# Tuning an antibody against a bacterial cell wall hydrolase

The surface this antibody covers centres on the N-terminal stretch of a bacterial cell wall hydrolase, where a run of hydrophobic residues leads into an acidic turn of helix. The end of another helix and parts of nearby strands complete the patch.

Target sequence: MKVVLILDEFLKIPYNAKRYPRKKRVIDVFKGANCQLFVYEFLRCNGYDIPFDYRSSGLWEDQKFTKRVKSLKPFDILFFNKTSNSYGAHLGIYIGSDKVIHLSRVAGYAAVWGMEEFKKYDRYKYFLGAKRLKQKKV

The binder is an Fv, a pair of antibody variable domains that meet the target through their CDR loops.

Starting design: VH: EVQLVESGGGLVQPGGSLRLSCAASGFTFDLANMSWVRQAPGKGLEWVSVITFLGETYYADSVKGRFTISRHNSKNTLYLQMNSLRAEDTAVYYCARLGIRRSVWGQGTTVTVSS VL: DIVMTQSPSFLSASVGDRVTITCRASQGIRDLFLAWYQQKPGKAPKLLIYAANNLQSGVPSRFSGSGSGTEFTLTISSLQPEDFATYYCQQLQVQYPITFGQGTKLEIK

Predicted starting complex, target first:
Amino acid sequence: MKVVLILDEFLKIPYNAKRYPRKKRVIDVFKGANCQLFVYEFLRCNGYDIPFDYRSSGLWEDQKFTKRVKSLKPFDILFFNKTSNSYGAHLGIYIGSDKVIHLSRVAGYAAVWGMEEFKKYDRYKYFLGAKRLKQKKV
Amino acid sequence: EVQLVESGGGLVQPGGSLRLSCAASGFTFDLANMSWVRQAPGKGLEWVSVITFLGETYYADSVKGRFTISRHNSKNTLYLQMNSLRAEDTAVYYCARLGIRRSVWGQGTTVTVSS
Amino acid sequence: DIVMTQSPSFLSASVGDRVTITCRASQGIRDLFLAWYQQKPGKAPKLLIYAANNLQSGVPSRFSGSGSGTEFTLTISSLQPEDFATYYCQQLQVQYPITFGQGTKLEIK
């Protein structure tokens, strides 16, 4: 069964730092989001069950729902930071062809960047790696 | 303004071939999944095919093996190559971008398969 | 494939009536992926309701959607003459094919 990316509707979502993941999920991502809420809602809209609200470092450390991967596939969660530390890391979704969809304060709206574009910004210059969901749900 | 315009419809004999085109504007075409949807006279809507932004293709069982969807991203154009046409393929063919919260449809182009 | 079955296939009603159209999915679907379309003769379909119960911009408030899982409804609270059309439910679950209901033709008495 192949999961189909629903991509282009997410490009109009504005950055809003005050809209972030919560324990009790009741958030419409299309009204705005931070990078983390955007990633979780993008995955949910693409058929994944996301039963957690980890911060970036918690997600990096997680072994229950996600695993570290070296070879990228669509829907992998990519981690970027100013340093090699996972705390406060910026998240994006790999969408194939060396492209990442993400929602950052720098861009102001959800955007698709090539992997090399992140290196142009001090905040994103370290690519910590990728995490993959162990499940695939609709 | 987001716009889809189909062309290439016409009258064709059974067993014949026809190629439909759809010109897109007003959105980031190369990041969109693009579909064809058809409607036979007096009948309901039938999804025909999709090509994803990654170039993956999927087809309804009724057209699998006979129709080929393709795209040319630099031209913002979607195509449907229809081979081995049958009378039941007679329909208005819509180019569509089908999304979660929005959809965009062309006005359709008519394909008639008749002796 | 997810089969979408609408009921009724044909409906005749008077201006001012409350009208309900039902759509049943052959398996459970997420509300996020259920849409309702209106189509008038000679025109492309128009999205009315997305994600089961959200009105598209410009759609009159007399239209509403409800339901979850396998059963969804479209309601027109007070039928107007311009509501004469065929109505389709559609699922966009994250796998293909995308499927439509067979349609409900609504006639005004």
């Amino acid at each position: 069964m192949k999961v189909v990316l629903i991509l282009d509707e997410f490009l109009k979502i504005p950055y809003n730092a005050k809209r972030y993941p919560r324990k009790k999920r009741v958030i419409d991502v299309f009204k705005g989001a931070n990078c983390q809420l955007f990633v979780y809602e993008f995955l949910r809209c693409n058929g994944y069950d996301i039963p957690f609200d980890y911060r970036s470092s918690g997600l990096w450390e997680d072994q229950k729902f996600t695993k570290r991967v070296k070879s990228l596939k669509p829907f992998d969660i990519l981690f970027f930071n100013k340093t090699s530390n996972s705390y406060g890391a910026h998240l994006g979704i790999y969408i194939g062809s060396d492209k990442v969809i993400h929602l950052s304060r720098v861009a102001g709206y959800a955007a698709v960047w090539g992997m090399e574009e992140f290196k142009k910004y001090d905040r994103y210059k370290y690519f910590l790696g990728a995490k993959r969901l162990k499940q695939k749900k609709v | 303004e987001v716009q889809l315009v189909e062309s290439g419809g016409g009258l064709v004999q059974p067993g014949g071939s026809l190629r439909l085109s759809c010109a897109a504007s007003g959105f980031t075409f190369d990041l969109a999944n693009m579909s064809w949807v058809r409607q036979a006279p007096g009948k309901g809507l039938e999804w025909v095919s999709v090509i994803t932004f990654l170039g993956e293709t999927y087809y309804a069982d009724s057209v699998k093996g006979r129709f080929t969807i393709s795209r040319h991203n630099s031209k913002n154009t979607l195509y449907l190559q229809m081979n081995s046409l049958r009378a039941e393929d007679t329909a208005v063919y819509y180019c569509a971008r089908l999304g979660i919260r929005r959809s965009v449809w062309g006005q359709g182009t008519t394909v008639t398969v008749s002796s | 494939d997810i089969v979408m079955t609408q009921s009724p296939s044909f409906l005749s009603a008077s201006v001012g009536d409350r009208v309900t159209i039902t759509c049943r999915a052959s398996q459970g679907i997420r509300d996020l992926f259920l849409a309702w379309y209106q189509q008038k003769p000679g025109k492309a379909p128009k999205l009315l309701i997305y994600a089961a119960n959200n009105l598209q911009s410009g759609v009159p408030s007399r239209f509403s959607g409800s339901g979850s899982g396998t059963e969804f409804t479209l309601t027109i609270s007070s039928l107007q003459p311009e509501d004469f059309a065929t109505y389709y439910c559609q699922q966009l679950q994250v796998q293909y094919p995308i499927t439509f209901g067979q349609g409900t033709k609504l006639e005004i008495k």

All structures and effects on binding described here come from computation, and none has been measured in the lab. Each trial applies a set of swaps to the current lead, initially the starting design. The swaps arrive in threes, so each outcome belongs to the whole set. Numbering runs sequentially along each chain.

## Trial 1: heavy-chain R97L/R101L/R102H

What happens when CDR-H3 gives up three arginines?

Prediction: The variant is about level by the score, and the starting design stays the current lead. Heavy-chain position 97 trades a salt bridge with target D8 for packing against target I6. Heavy-chain L101 and H102 keep their backbone hydrogen bonds to target E9, and the histidine adds another bond to it. Gains and losses may cancel.

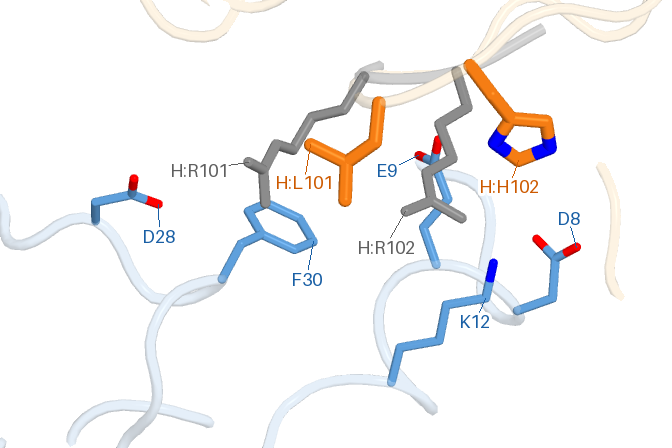
Heavy-chain R101L/R102H near target D8, E9, K12 and F30, with old side chains gray, new ones orange and target residues blue. The close-ups each come from a single predicted structure, whose polar contacts are dashed; the discussion ignores those that don't recur across predictions.

## Trial 2: heavy-chain T28M/N33V, light-chain F33Y

How do these swaps in the first CDR of each chain fare?

Prediction: Computed binding is essentially unchanged, and the swaps are not kept. Heavy-chain V33 rests against target L5, where asparagine bonded to the backbone. Light-chain Y33 makes the opposite trade, exchanging packing on target C45 for a hydrogen bond to the backbone of target R44. Heavy-chain position 28 only grazes the target either way.

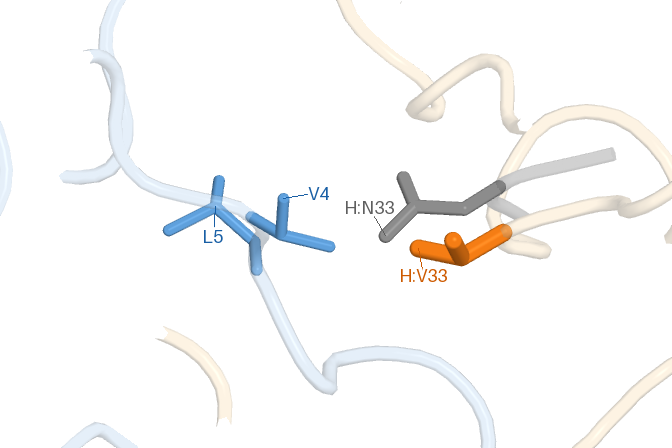
Heavy-chain N33V beside target V4 and L5.

## Trial 3: heavy-chain D30E/N33S/I100L

Do three conservative swaps make a difference?

Prediction: This design is predicted to bind more tightly and becomes the current lead. Heavy-chain E30 forms a salt bridge with target K99, plausibly because glutamate reaches one carbon farther than aspartate. The smaller heavy-chain S33 preserves the hydrogen bond to the backbone of target L5, while heavy-chain L100 keeps target I6 and moves from C45 to F30. The pose shifts, bringing heavy-chain T52 and L54 against target L5.

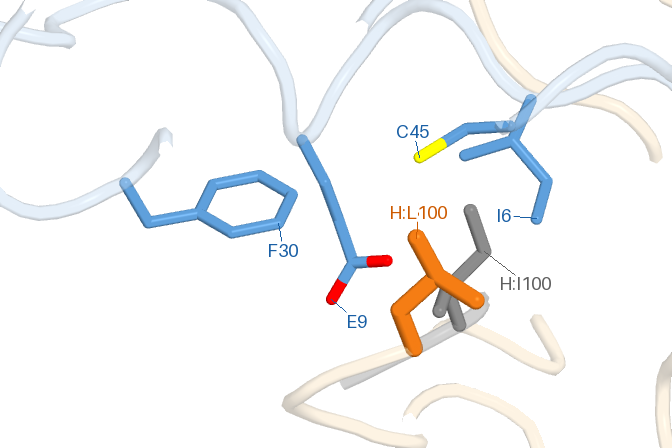
Heavy-chain I100L among target I6, E9, F30 and C45.

## Trial 4: heavy-chain G99E, light-chain Q95Y/Y96F

What comes of an acid in CDR-H3 and altered aromatics in CDR-L3?

Prediction: The variant underperforms in silico and is dropped. Heavy-chain E99 puts a negative charge beside target D8 and E9, where glycine had none, so repulsion is likely. Light-chain Y95 gains packing on target V3 and L5, but light-chain position 96 loses its backbone hydrogen bond to target K2 and most of its contact with K2 through V4.

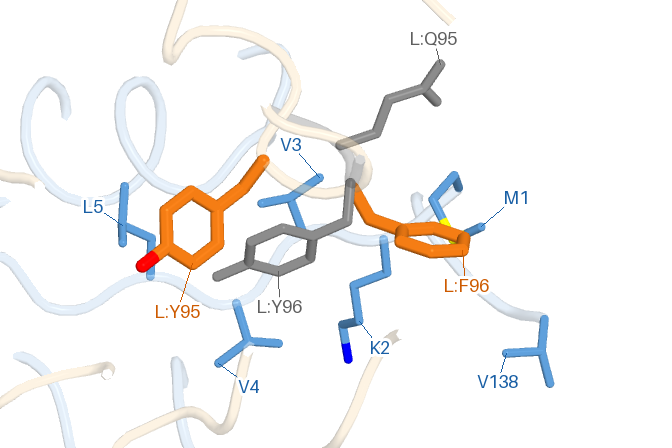
Light-chain Q95Y/Y96F along target M1 through L5.

## Trial 5: heavy-chain L31V, light-chain Y96P/I98Y

How does a shorter CDR-H1 side chain combine with proline and tyrosine in CDR-L3?

Prediction: These swaps are predicted to destabilize the complex. Light-chain P96 touches target V4 but loses the backbone hydrogen bond to target K2, perhaps because proline constrains the loop and lacks an amide hydrogen. Light-chain Y98 makes little contact, and heavy-chain V31 keeps its hold on target L7 and D8 as the pose moves.

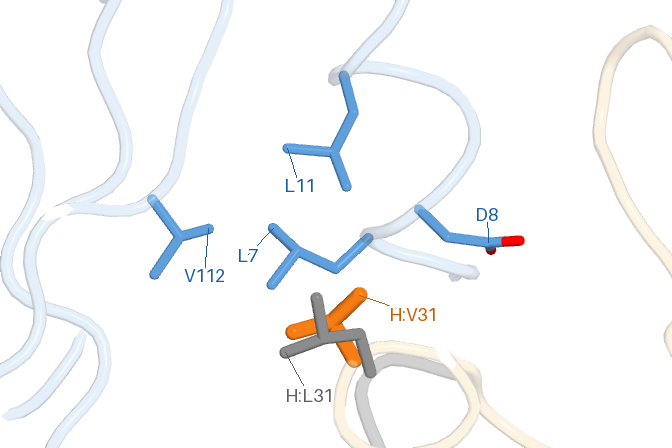
Heavy-chain L31V near target L7, D8, L11 and V112.

## Trial 6: heavy-chain F53N/E56Y/R101Y

What if one aromatic ring is removed and two are added elsewhere?

Prediction: The result is far inferior by the score. In the current lead, heavy-chain F53 lies across target L5, I6 and L7, a greasy stretch that probably suits asparagine poorly. Heavy-chain R101 contacts target E9 and F30, and heavy-chain E56 is peripheral. The variant cannot be placed reliably, so its own contacts are unknown.

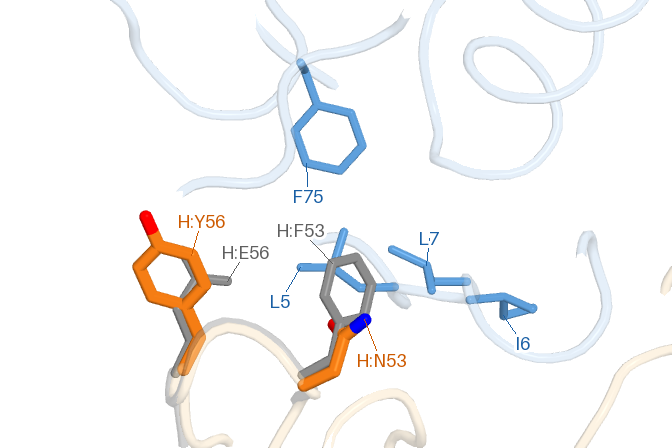
Heavy-chain F53N/E56Y, laid onto the earlier design's pose, near target L5, I6, L7 and F75.

## Trial 7: heavy-chain F53S/Y58R/L100N

How does the interface respond to three more polar side chains?

Prediction: Much weaker binding is predicted. The replaced residues packed against target K2, L5 through L7, and F30. No dependable pose emerges for the variant, so lost hydrophobic packing is only a plausible explanation.

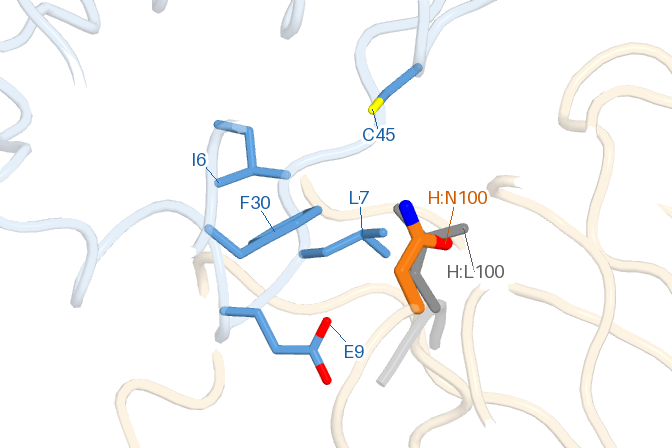
Heavy-chain L100N with target I6, L7, E9, F30 and C45.

## Trial 8: heavy-chain L31T/L100Q, light-chain Q93E

What follows when two leucines turn polar and CDR-L3 gains an acid?

Prediction: In silico, this set underperforms by a wide margin. Heavy-chain Q100 touches target C45 but gives up I6, F30 and the hydrogen bond to E9, suggesting that the site prefers a hydrocarbon side chain. Heavy-chain T31 keeps target L7 but loses its backbone bond to D8. In the shifted pose, light-chain E93 has no lasting partner.

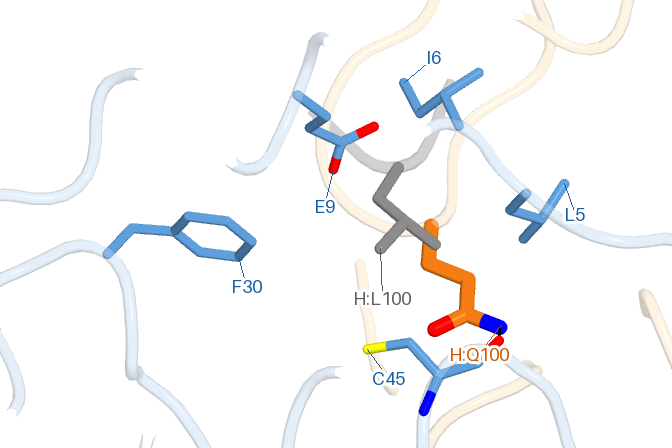
Heavy-chain L100Q amid target L5, I6, E9, F30 and C45.

## Trial 9: heavy-chain S33E/R97A/G99S

What does a more negative heavy chain do here?

Prediction: The combination is predicted to destabilize the complex greatly. Heavy-chain E33 loses serine's hydrogen bond to target L5, and heavy-chain A97 cannot pair with target D8. The pose changes, and CDR-H2 loses its packing on target L5. New links from heavy-chain S99 to target E9 and heavy-chain R102 to target D8 apparently fail to compensate.

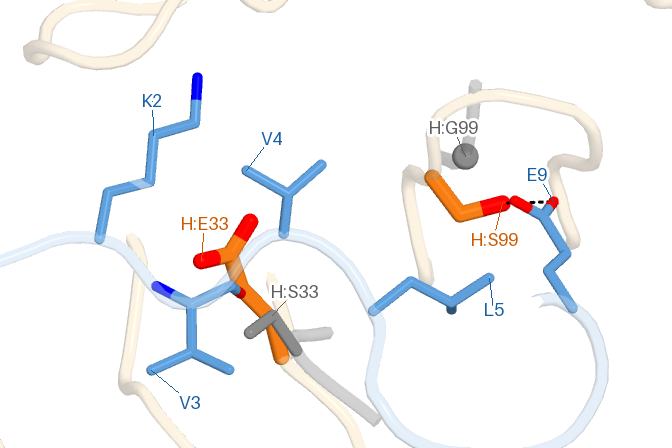
Heavy-chain S33E/G99S with target K2 through L5 and E9.

## Trial 10: heavy-chain E30S/S33N, light-chain L92A

What if two side chains shrink while the original asparagine returns?

Prediction: By the score, the variant is inferior to the current lead. Heavy-chain S30 loses the salt bridge to target K99, and light-chain A92 no longer reaches target V4. Heavy-chain N33 still bonds to the backbone of target L5. The outcome fits a useful role for the salt bridge without isolating it.

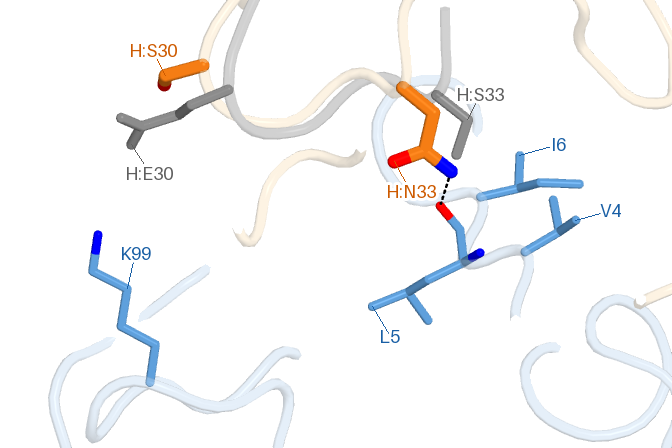
Heavy-chain E30S/S33N near target V4, L5, I6 and K99.

## Trial 11: heavy-chain F53Y/R101A, light-chain V94E

How do an added hydroxyl, a trimmed arginine and a new acid play out?

Prediction: The design is expected to bind far more weakly. Light-chain E94 loses valine's backbone hydrogen bond with target V4 and its packing on G47, and the pose shifts. That may be the main cost, since heavy-chain A101 retains target E9 and F30, while heavy-chain Y53 leaves target I6 but keeps L5 and L7 and bonds to the backbone of I95.

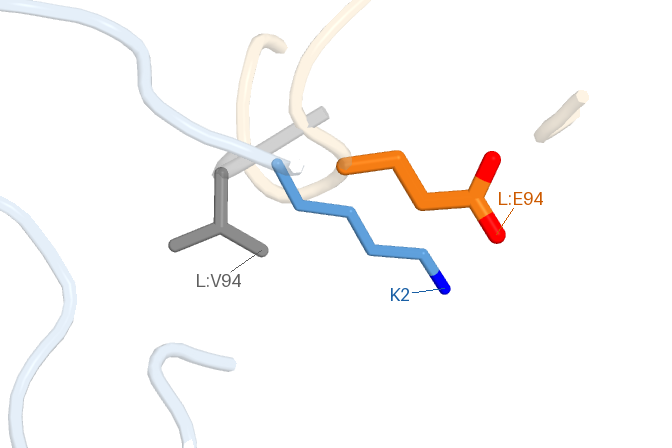
Light-chain V94E beside target K2, with the old binder laid onto the new pose.

## Trial 12: heavy-chain A32R/F53V/L54Y

What happens when a CDR-H2 ring moves one position along and CDR-H1 gains an arginine?

Prediction: The variant heavily underperforms in silico. Heavy-chain F53 and L54 had covered target L5 through L7 and P74, while heavy-chain A32 just brushed target D8. The new shapes may fit poorly, but the modelled pose is too uncertain to show why.

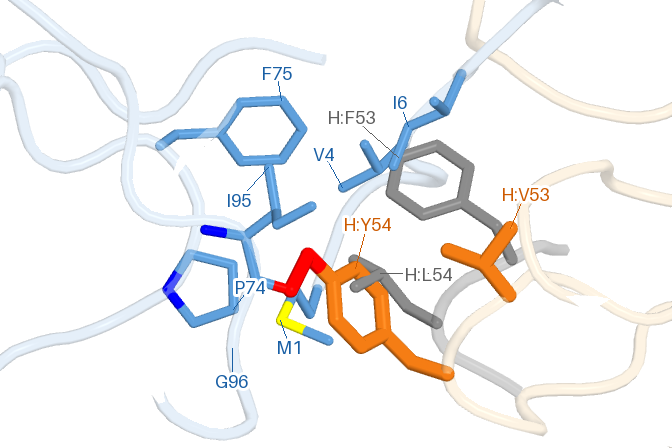
Heavy-chain F53V/L54Y with target V4, I6, P74, F75 and I95.

## Trial 13: heavy-chain F53M/R97H, light-chain Q95L

How do methionine, histidine and leucine fare at three contact positions?

Prediction: A large destabilization of the complex is predicted. Heavy-chain M53 settles on target I95 and V112 instead of L5 through L7, and heavy-chain H97 lacks the salt bridge to target D8. Light-chain L95 moves from target M1 to V3 and L5, which seems too little to offset these changes and the lost salt bridge to target K99.

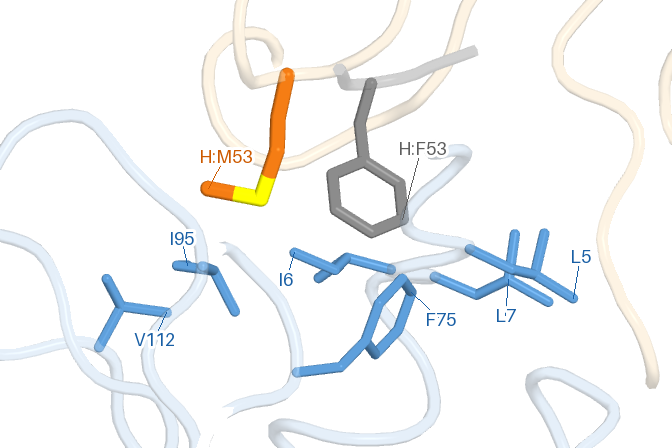
Heavy-chain F53M among target L5, I6, L7, I95 and V112.

## Trial 14: heavy-chain L31Y/T52Y, light-chain F33Y

What do three tyrosines in three different loops do?

Prediction: This set outperforms the current lead in silico and replaces it. Heavy-chain Y31 keeps leucine's contact with target L7 and backbone bond to D8, and adds packing on D8, L11 and V112. Heavy-chain Y52 lies against target V4, where threonine met L5. Light-chain Y33 exchanges packing for hydrogen bonds to the backbone of target C45 and G47.

The pose shifts, and CDR-H2 gains contacts along target K2 through V4. This broader coverage probably outweighs the losses, which include the bond from heavy-chain S33 to target L5 and a salt bridge from light-chain R30 to target E41.

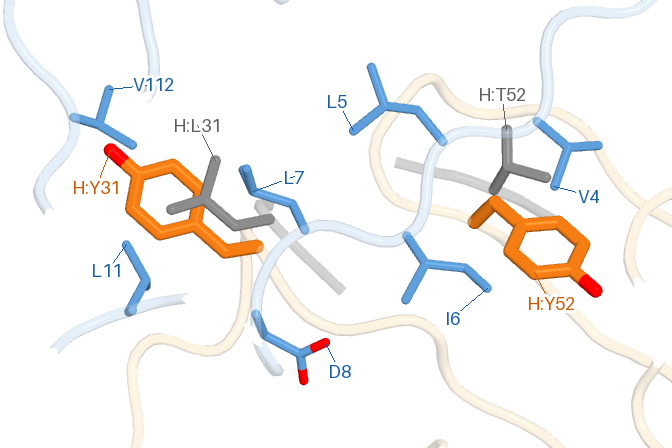
Heavy-chain L31Y/T52Y along target V4 through D8, L11 and V112.

## Trial 15: heavy-chain A32V/R97T, light-chain L32M

How do two hydrophobic swaps combine with a threonine in CDR-H3?

Prediction: The score puts this variant far below the current lead. Heavy-chain V32 still meets target D8, and light-chain M32 still meets target C45. However, heavy-chain T97 loses the salt bridge to target D8, and heavy-chain Y31 also lets go of that residue. A looser grip on the aspartate is the likely cost.

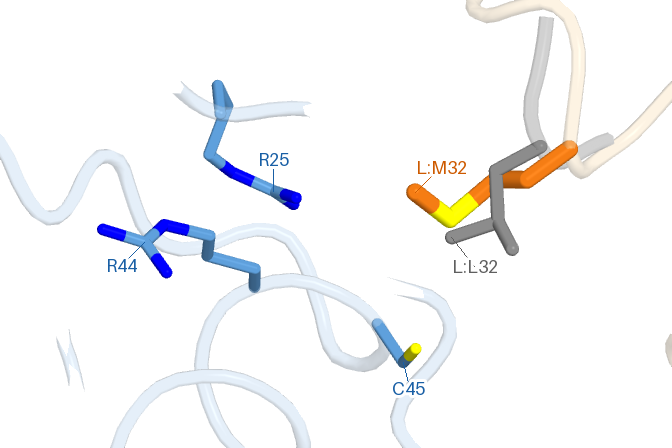
Light-chain L32M near target R25, R44 and C45.

## Trial 16: heavy-chain S33N/Y58W, light-chain Y33E

What if asparagine returns as two tyrosines become tryptophan and glutamate?

Prediction: Modelled binding is much weaker. Light-chain E33 loses both backbone partners, target C45 and G47, perhaps because a carboxylate cannot donate hydrogen bonds as tyrosine can. Heavy-chain W58 keeps target K2 but not V4. Heavy-chain N33 restores a bond to target L5, while heavy-chain L54 slips off target V3 and P74.

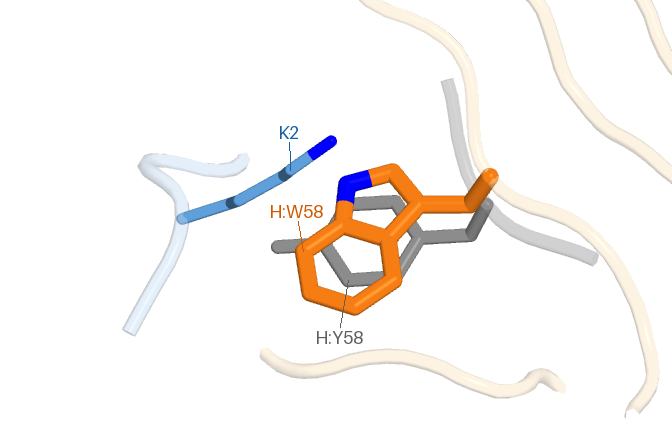
Heavy-chain Y58W beside target K2, with the old binder laid onto the new pose.

## Trial 17: heavy-chain F53L/R97E, light-chain Y33A

What results from removing two rings and reversing a charge?

Prediction: The design is markedly inferior by the score and is set aside. Heavy-chain L53 only skims target I6, where phenylalanine covered L5, L7 and I95. Heavy-chain E97 cannot form a salt bridge with target D8, and light-chain A33 loses tyrosine's hydrogen bonds. Any of the three could contribute.

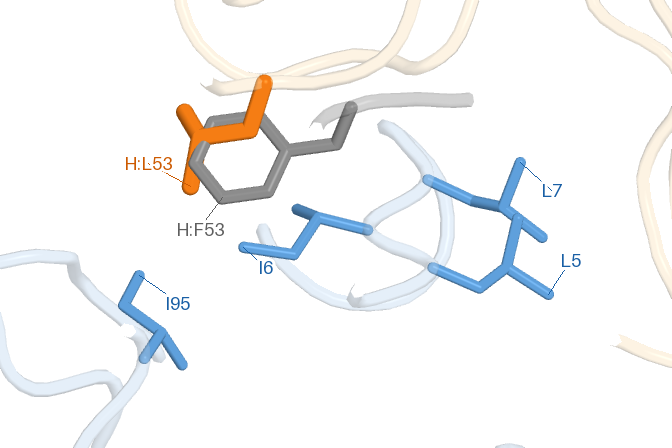
Heavy-chain F53L near target L5, I6, L7 and I95.

## The final design

The best design comes from trial 14 and is far superior to the start by the score, with a confidently modelled interface. It carries heavy-chain D30E/L31Y/N33S/T52Y/I100L and light-chain F33Y.

Final sequence: VH: EVQLVESGGGLVQPGGSLRLSCAASGFTFEYASMSWVRQAPGKGLEWVSVIYFLGETYYADSVKGRFTISRHNSKNTLYLQMNSLRAEDTAVYYCARLGLRRSVWGQGTTVTVSS VL: DIVMTQSPSFLSASVGDRVTITCRASQGIRDLYLAWYQQKPGKAPKLLIYAANNLQSGVPSRFSGSGSGTEFTLTISSLQPEDFATYYCQQLQVQYPITFGQGTKLEIK

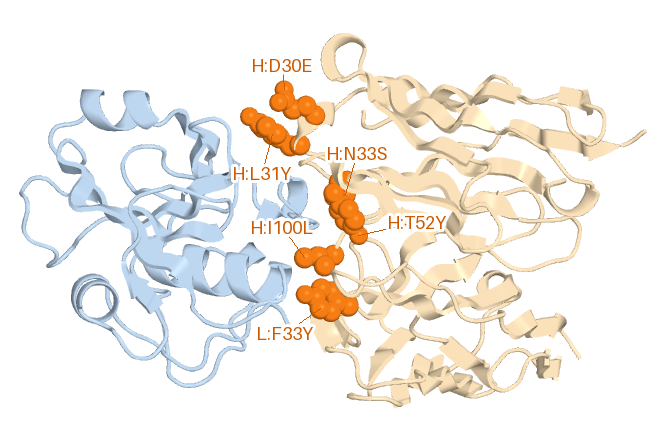
The whole final complex, with the target pale blue, the binder pale orange and side chains that differ from the start as orange spheres.

## What this target wants from a binder

The predictions favor broad aromatic and hydrophobic cover over target K2 through L7, supplied by heavy-chain Y31, Y52, F53, L54 and Y58. Every set that replaced heavy-chain F53 fares far worse, even with tyrosine there, although other swaps always come along.

They also favor complementary charges, with heavy-chain E30 facing target K99 and heavy-chain R97 facing target D8. That arginine may not be indispensable, since an early set containing leucine there breaks even, but sets with alanine, histidine, threonine or glutamate fall far behind.

Backbone hydrogen bonds complete the modelled interface. Heavy-chain positions 100 and 101 use their backbones to hold target E9, with an aliphatic side chain preferred at 100. Light-chain Y33 bonds to the target backbone at C45 and G47, though that swap also appears in a neutral set, so its benefit may depend on its partners.

The computed results argue against polar replacements for heavy-chain F53 or L100, proline at light-chain 96, and new acids at heavy-chain 33, 97 and 99 or light-chain 33 and 94, bearing in mind that each is seen only in combination.